Interviewer: The target is a TetR family transcriptional regulator C-terminal domain-containing protein from Burkholderia cenocepacia: MKGRMVALIKRGVAQGRIDGSLKPDLVATWLLALAEGAVGRVVFEPGFKPRAHRAMLRTIIRRMLKPQ

The starting antibody Fv, with VH and VL each numbered sequentially, is: VH: QVQLKESGPGLVAPSQSLSITCTVSGLDIFIYSMNWVRQPPGKGLEWLGMIFSFGETLYNSTLKSRLSISKDNSKSQIFLKMNSLQTIDDARYYCVRLNLIQLQFDYWGQGTLVTVSA VL: QAVVTQESALTTSPGETVTLTCRSSTGDVKNSPYVNWVQEKPDHLFTGLIGATNNREPGVPARFSGSLIGDKAALTITGAQTEDEAIYFCALLLKYQIVFGGGTKLTVL

Here is the predicted structure of the unmutated complex.
Amino acid sequence: MKGRMVALIKRGVAQGRIDGSLKPDLVATWLLALAEGAVGRVVFEPGFKPRAHRAMLRTIIRRMLKPQ
Amino acid sequence: QVQLKESGPGLVAPSQSLSITCTVSGLDIFIYSMNWVRQPPGKGLEWLGMIFSFGETLYNSTLKSRLSISKDNSKSQIFLKMNSLQTIDDARYYCVRLNLIQLQFDYWGQGTLVTVSA
Amino acid sequence: QAVVTQESALTTSPGETVTLTCRSSTGDVKNSPYVNWVQEKPDHLFTGLIGATNNREPGVPARFSGSLIGDKAALTITGAQTEDEAIYFCALLLKYQIVFGGGTKLTVL
């Protein structure tokens, strides 16, 4: 899973769609860790509002990856 | 290739503490949550607790006062500590990955047998 | 304090369809899409079969399927084989906890 994500990030960098200053291995690590954490809260945390948090997480990720 | 390997003491005297280490290779425990599960001889599975990617823990409520789960990301190790063991704690103890992205129990260690005996 | 109940034992024959069930004392199965199924074979060989109620794990034979039937989760083996003789556990992923059922011993004769 991580290796495939690294490859996708590198492709996005080459296409100018992802910030080229980011280290693809570290981006993949953090994206996967955030996804794990988000699902963990949806499954195990009472009162976690998945739609609002999913939207916020998507926004955070989009802004992190956006070319400068 | 993913491998989970538990290492524990084998025998523990009553009222003493248990420490088990799960050494993980082939996956990054910074990313993934890990679980501890036990199986008493001839009985079913009992979930003990889990540690999330960023270090938060959940514990089986009936055992919570005796359990501590921690990890060392740099050593790729997950730790289980359990206090005040009695013969009812005889079991094979497993570390298990619940892949939360896919909601799958996809990697199991072989487990380590713990016997509480004088 | 949810209690998860499974049949203690079931017997089937090669080629038959058998359904194992998993029920929560609190009814959580109806309100939770997070039921997993795990197979135990000798000696202490555990294999995940189904995640998220109906998602077959990679490498698991197509004869295994998961579903919800009424207030229960179900594992169906369509065309059971002798190697399917095993103990099957369901696990409910609930708020703050994971609860395993007691396990069903499936005998294939």

Designer: All structures and binding changes here are computed predictions, not lab measurements.

Interviewer: The first round pairs VH I101->L with VH Q102->R. What's the predicted effect on binding?

Designer: Positive, and both carry forward. In CDR-H3, leucine rests against the target's A35 and E36 as isoleucine does, while arginine keeps less of glutamine's contact with target M1. The contacts don't explain the gain.

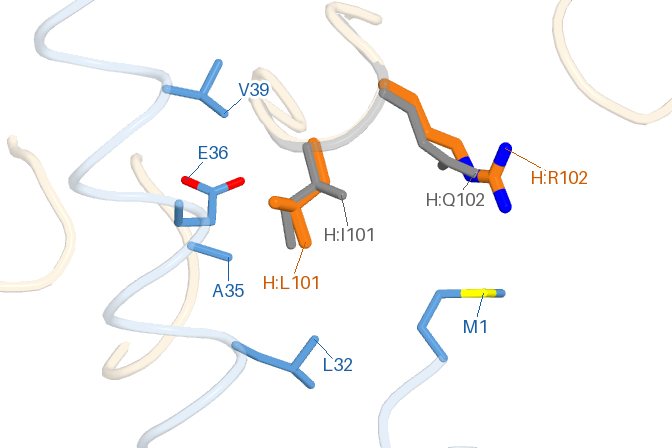
VH I101->L and Q102->R near target M1, A35 and E36, with old side chains gray, new ones orange and target residues blue. Dashes in these pictures mark polar contacts in a single prediction; the text goes by what most predictions agree on, which may be fewer bonds.

Interviewer: What would you anticipate from VH L101->P with VL Q97->D?

Designer: A predicted decline. Proline keeps target E36 but loses A35, and VL 97 only grazes target F44 either way. The lost packing may matter, as may proline's constraint on the loop.

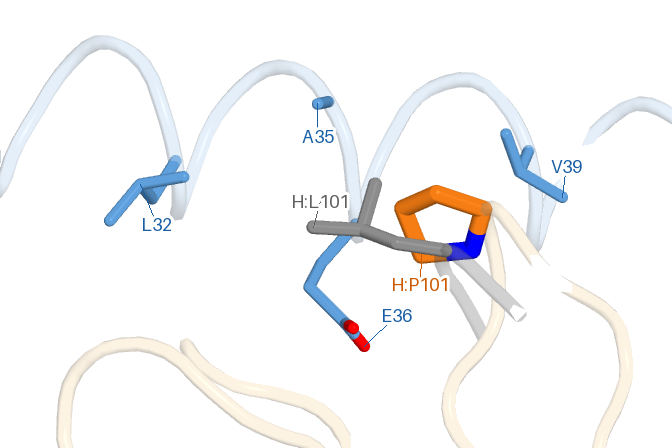
VH L101->P beside target L32, A35, E36 and V39.

Interviewer: Label VH S53->N as a predicted gain, loss or neutral.

Designer: Gain, so it stays. Like serine, this CDR-H2 asparagine hydrogen-bonds to the backbone of target A33. Elsewhere, VH L101 gains a backbone hydrogen bond to target E36, and VL K95 packs against target V43. The benefit may come from the whole interface settling.

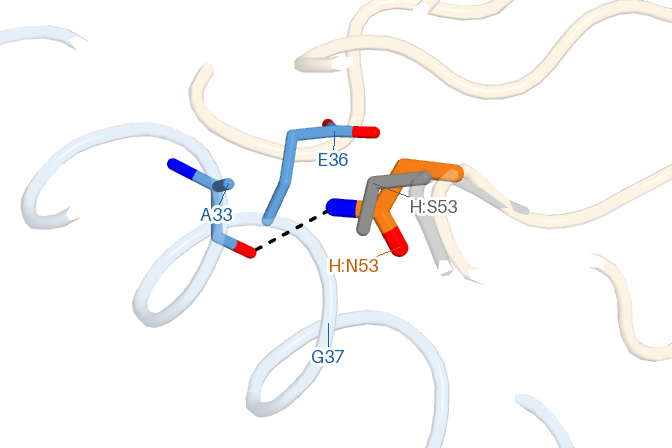
VH S53->N with target A33, E36 and G37.

Interviewer: Should VL L93->K count as a downgrade from the best design so far?

Designer: Yes, a predicted downgrade. Lysine keeps leucine's packing on target V43 and F44 and adds a hydrogen bond to the V43 backbone, but its CDR-L3 neighbor K95 loses its bonds to target V42 and V43. A charge probably suits this greasy patch poorly.

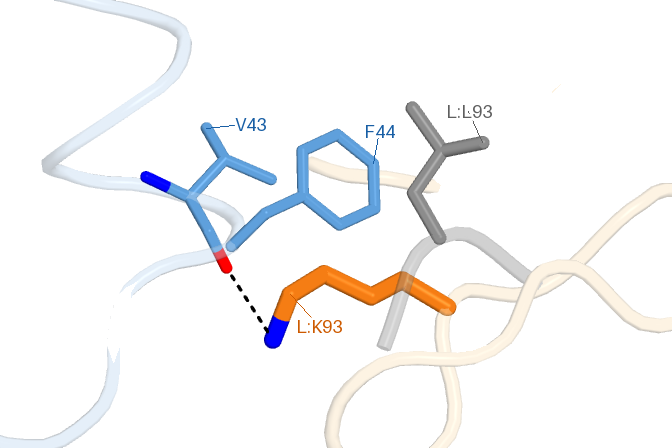
VL L93->K next to target V43 and F44.

Interviewer: Is VH S33->K with VL Y34->F an upgrade or a downgrade?

Designer: A large downgrade in the model. Lysine replaces serine's backbone hydrogen bond to target E36 with a salt bridge and a bond to E36's backbone. However, VL 34 leaves target V43, VH F54 leaves target W30, and VH L100 stops packing on E36. The long lysine may crowd the site, though either mutation could be responsible.

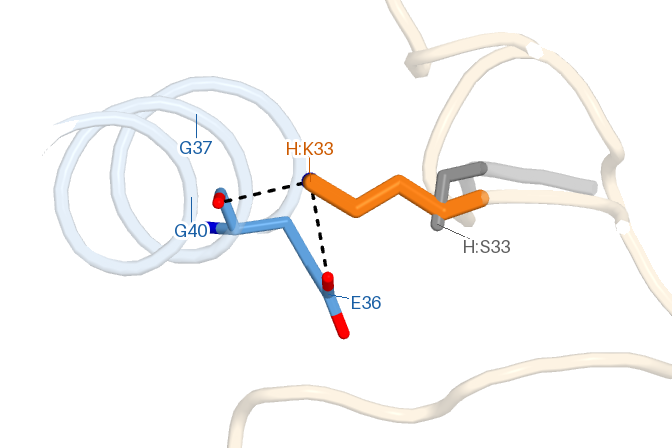
VH S33->K with target E36, G37 and G40.

Interviewer: Is predicted binding better after VH L101->I and VL K95->P, or not?

Designer: Not better; about unchanged, so neither is kept. Isoleucine picks up target M1 but loses the backbone bond to E36. Proline gives up lysine's hydrogen bonds to target V42 and V43 and touches only P46. Those bonds seem dispensable, unless the mutations offset each other.

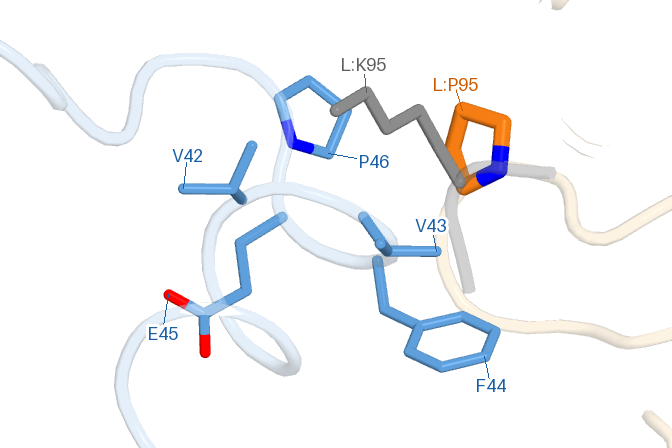
VL K95->P along target V42 through P46.

Interviewer: What does the model make of VH I31->M?

Designer: Negative. Methionine keeps this CDR-H1 position's contacts with target T29 and L32 and also reaches K2. The contacts don't explain the decline, though branched, less flexible isoleucine may fit more snugly.

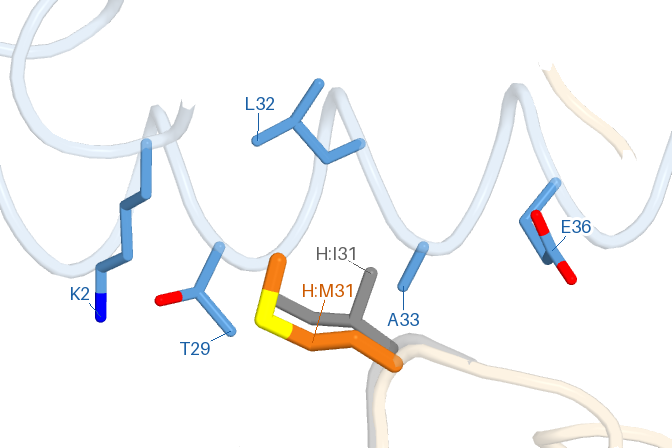
VH I31->M among target K2, T29, L32, A33 and E36.

Interviewer: What do you expect from VH Y32->N together with VH L100->T?

Designer: A steep decline in predicted binding. Asparagine loses most of the ring's packing on target E36. Threonine still contacts target E36 and V39, with side-chain hydrogen bonds to E36 replacing leucine's backbone one. Small polar groups seem a poor exchange for bulk around this glutamate.

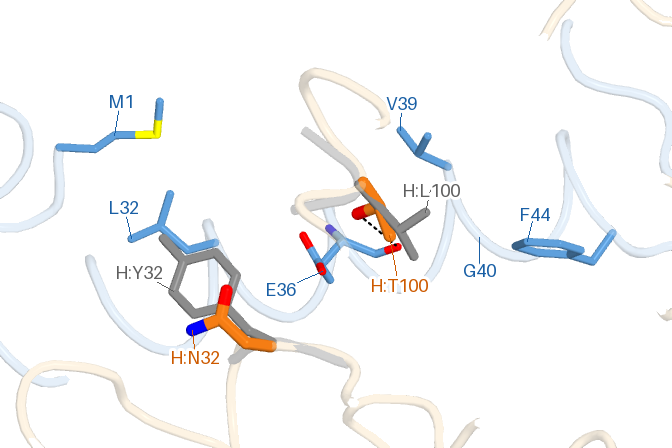
VH L100->T and Y32->N around target M1, L32, E36 and V39.

Interviewer: Gain, loss or neutral for VH F30->Q with VH L98->A?

Designer: A large predicted loss. Phenylalanine lies across target T29, W30 and A33, whereas glutamine just brushes A33. Alanine gives up leucine's contact with target F44, and VH S33 loses its bond to target E36. Thinning two hydrophobic contacts at once is the likely cost.

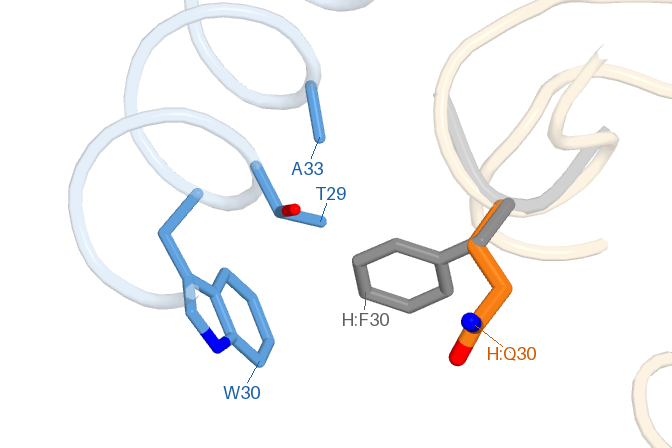
VH F30->Q facing target T29, W30 and A33.

Interviewer: Is VH F30->T, on its own, a step down?

Designer: Yes, the prediction is worse. Threonine hardly reaches target T29 and A33 and misses W30. This isolates position 30 and suggests that this face of the helix needs a large nonpolar cover.

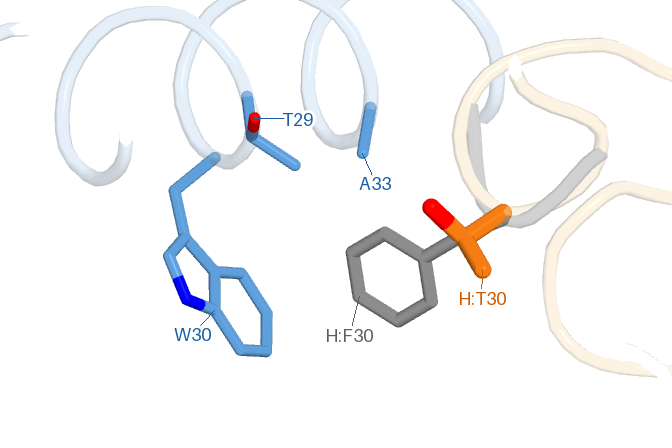
VH F30->T facing target T29, W30 and A33.

Interviewer: Upgrade or downgrade for VH I31->H plus VH F52->Y?

Designer: A sharp downgrade, as modelled. Histidine keeps target T29 but loses L32. Tyrosine retains phenylalanine's packing on target G40 and F44 and adds hydrogen bonds to E45 and the G40 backbone. Those bonds may not repay the lost packing or the cost of pulling a hydroxyl from water.

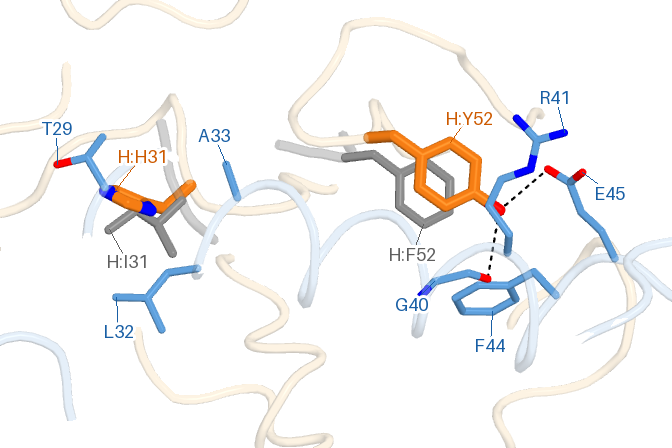
VH I31->H and F52->Y with target T29, L32, G40, F44 and E45.

Interviewer: Do VH Y32->W and VL Y96->R improve predicted binding, or not?

Designer: They do, and both join the best design so far. Tryptophan keeps tyrosine's contact with target E36 and extends to M1. Arginine preserves the backbone-to-backbone bond with target F44 and the packing on P46. VH L101 loses its bond to E36. The broader ring is a plausible cause, but neither mutation appears alone.

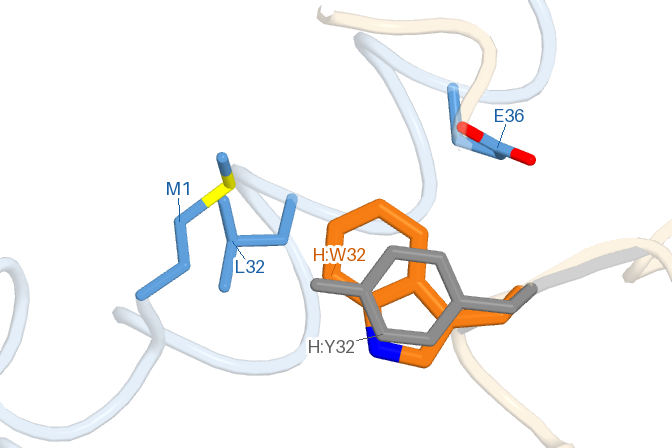
VH Y32->W beside target M1, L32 and E36.

Interviewer: What's the computed effect of VL N31->E?

Designer: Neutral, and it isn't kept. Neither residue makes lasting contact with the target from this CDR-L1 position, so the added charge has no obvious partner.

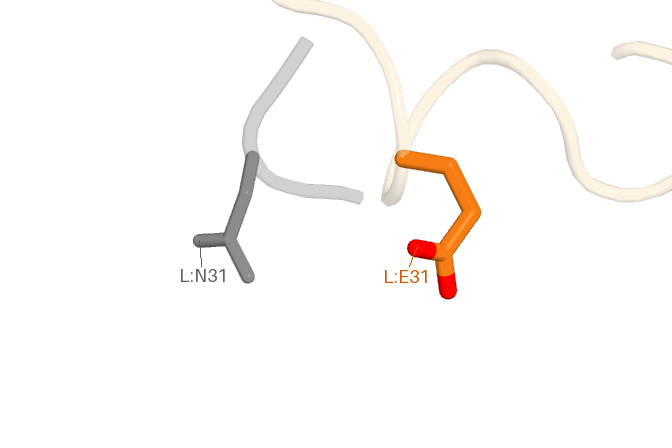
VL N31->E, with the old binder laid onto the new pose and no target residue close enough to draw.

Interviewer: What would you anticipate from VH I31->N and VH N53->V?

Designer: A decline in the prediction. Position 31 trades packing on target T29 for a hydrogen bond to its backbone, keeping L32. Valine makes the reverse trade, packing on target A33 and E36 but losing the bond to A33. VH W32 also leaves target M1. Each site may prefer its previous chemistry.

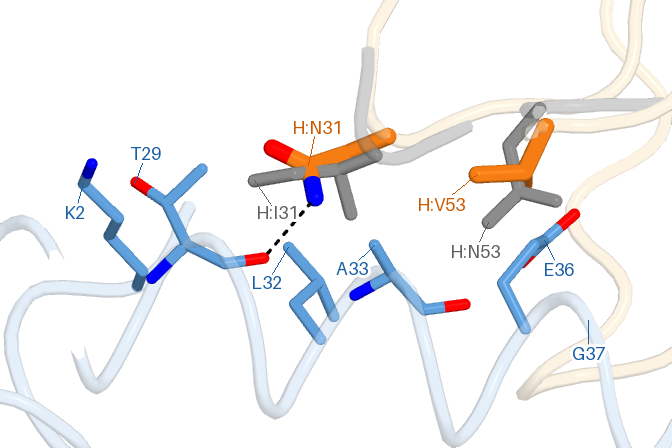
VH I31->N and N53->V near target T29, L32, A33 and E36.

Interviewer: How would you label VH F54->Y?

Designer: Neutral in the model, so phenylalanine stays. The ring moves from target W30 and A33 to G37 and R41, and VH E56 loses its salt bridge with R41. The new packing may balance those losses.

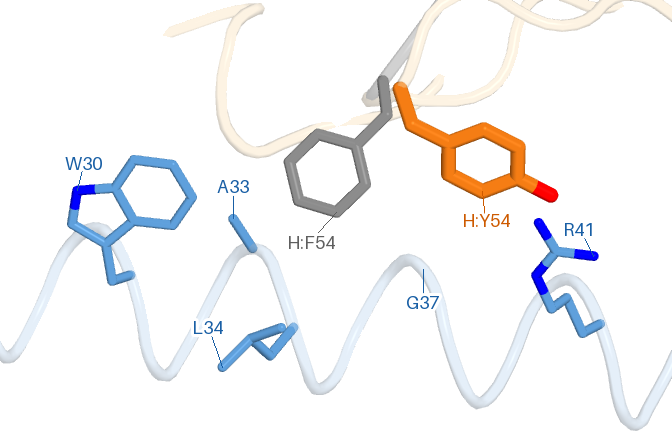
VH F54->Y among target W30, A33, L34, G37 and R41.

Interviewer: Should VH N53->H with VL K95->Y be considered a downgrade?

Designer: Yes, a large one by prediction. Histidine touches target A33 without asparagine's hydrogen bond, while neighboring VH F52 and F54 lose target G40 and A33, respectively. Tyrosine keeps only target E45 and P46 of lysine's contacts. Since proline at VL 95 sheds more with little net effect, I suspect position 53, though tyrosine's bulk could also hurt.

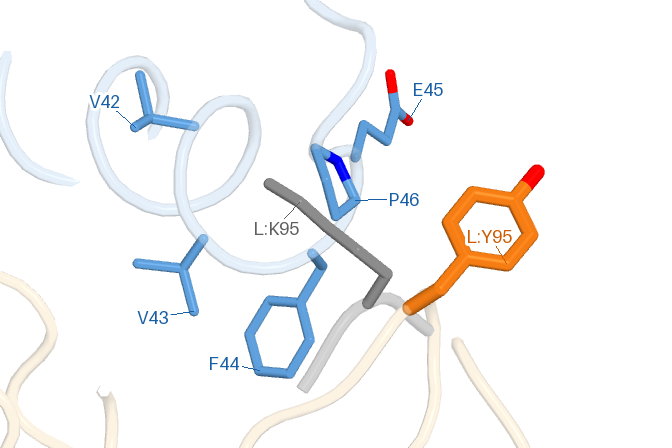
VL K95->Y along target V42 through P46.

Interviewer: Is VH F54->L with VH L100->W an upgrade or a downgrade?

Designer: A major predicted downgrade. Leucine at 54 loses target W30 and A33 and finds no stable replacement. Tryptophan keeps target E36 and V39 and spreads onto G40, V43 and F44, while VL L93 loses V43 and F44. The big ring seems to displace an existing partner.

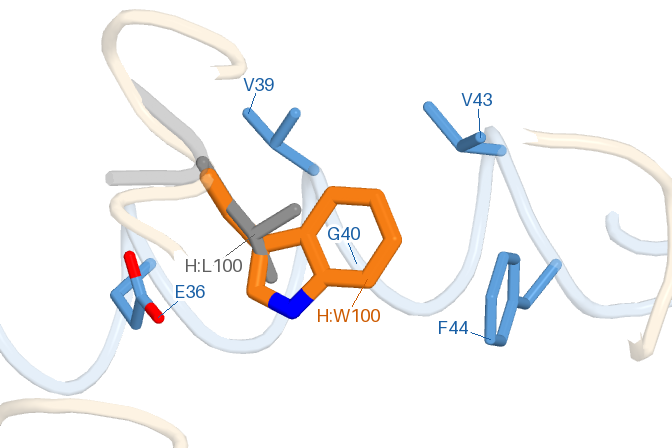
VH L100->W against target E36, V39, G40, V43 and F44.

Interviewer: Which design comes out best overall?

Designer: The one carrying VH Y32->W, S53->N, I101->L and Q102->R, plus VL Y96->R. It is predicted to bind far better than the start, with a confidently modelled interface: VH: QVQLKESGPGLVAPSQSLSITCTVSGLDIFIWSMNWVRQPPGKGLEWLGMIFNFGETLYNSTLKSRLSISKDNSKSQIFLKMNSLQTIDDARYYCVRLNLLRLQFDYWGQGTLVTVSA VL: QAVVTQESALTTSPGETVTLTCRSSTGDVKNSPYVNWVQEKPDHLFTGLIGATNNREPGVPARFSGSLIGDKAALTITGAQTEDEAIYFCALLLKRQIVFGGGTKLTVL

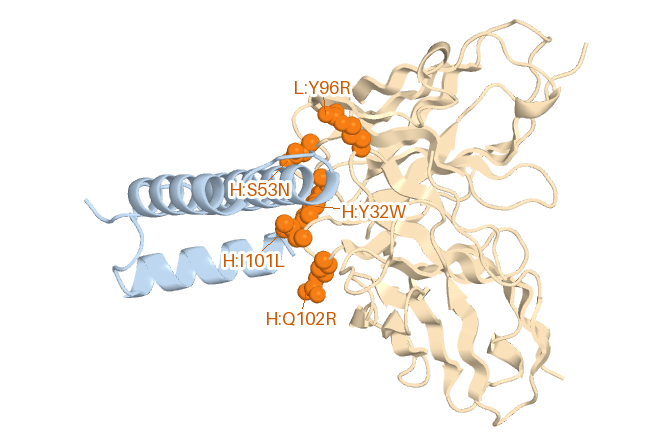
The final complex, target pale blue and binder pale orange, with side chains that differ from the start as orange spheres.

Interviewer: What does this target want from a binder?

Designer: The predictions favor hydrophobic cover along its helical surface. Target T29, W30, L32 and A33 suit aromatic rings at VH 30 and 54 and isoleucine at VH 31. Target F44 sits among nonpolar VH M50, F52 and L58 and VL L93 and I98. Around target E36, they favor a broad ring at VH 32, serine at VH 33, and aliphatic side chains at VH 100 and 101, with much of the hydrogen bonding coming from the backbone. VH 53 does best with asparagine, which bonds to the backbone of target A33.

Avoid shrinking VH F30, charging VL 93, or adding bulk that displaces neighbors. Swapping nonpolar packing for extra hydrogen bonds or a salt bridge repeatedly accompanies weaker predicted binding, although the paired mutations leave individual blame uncertain.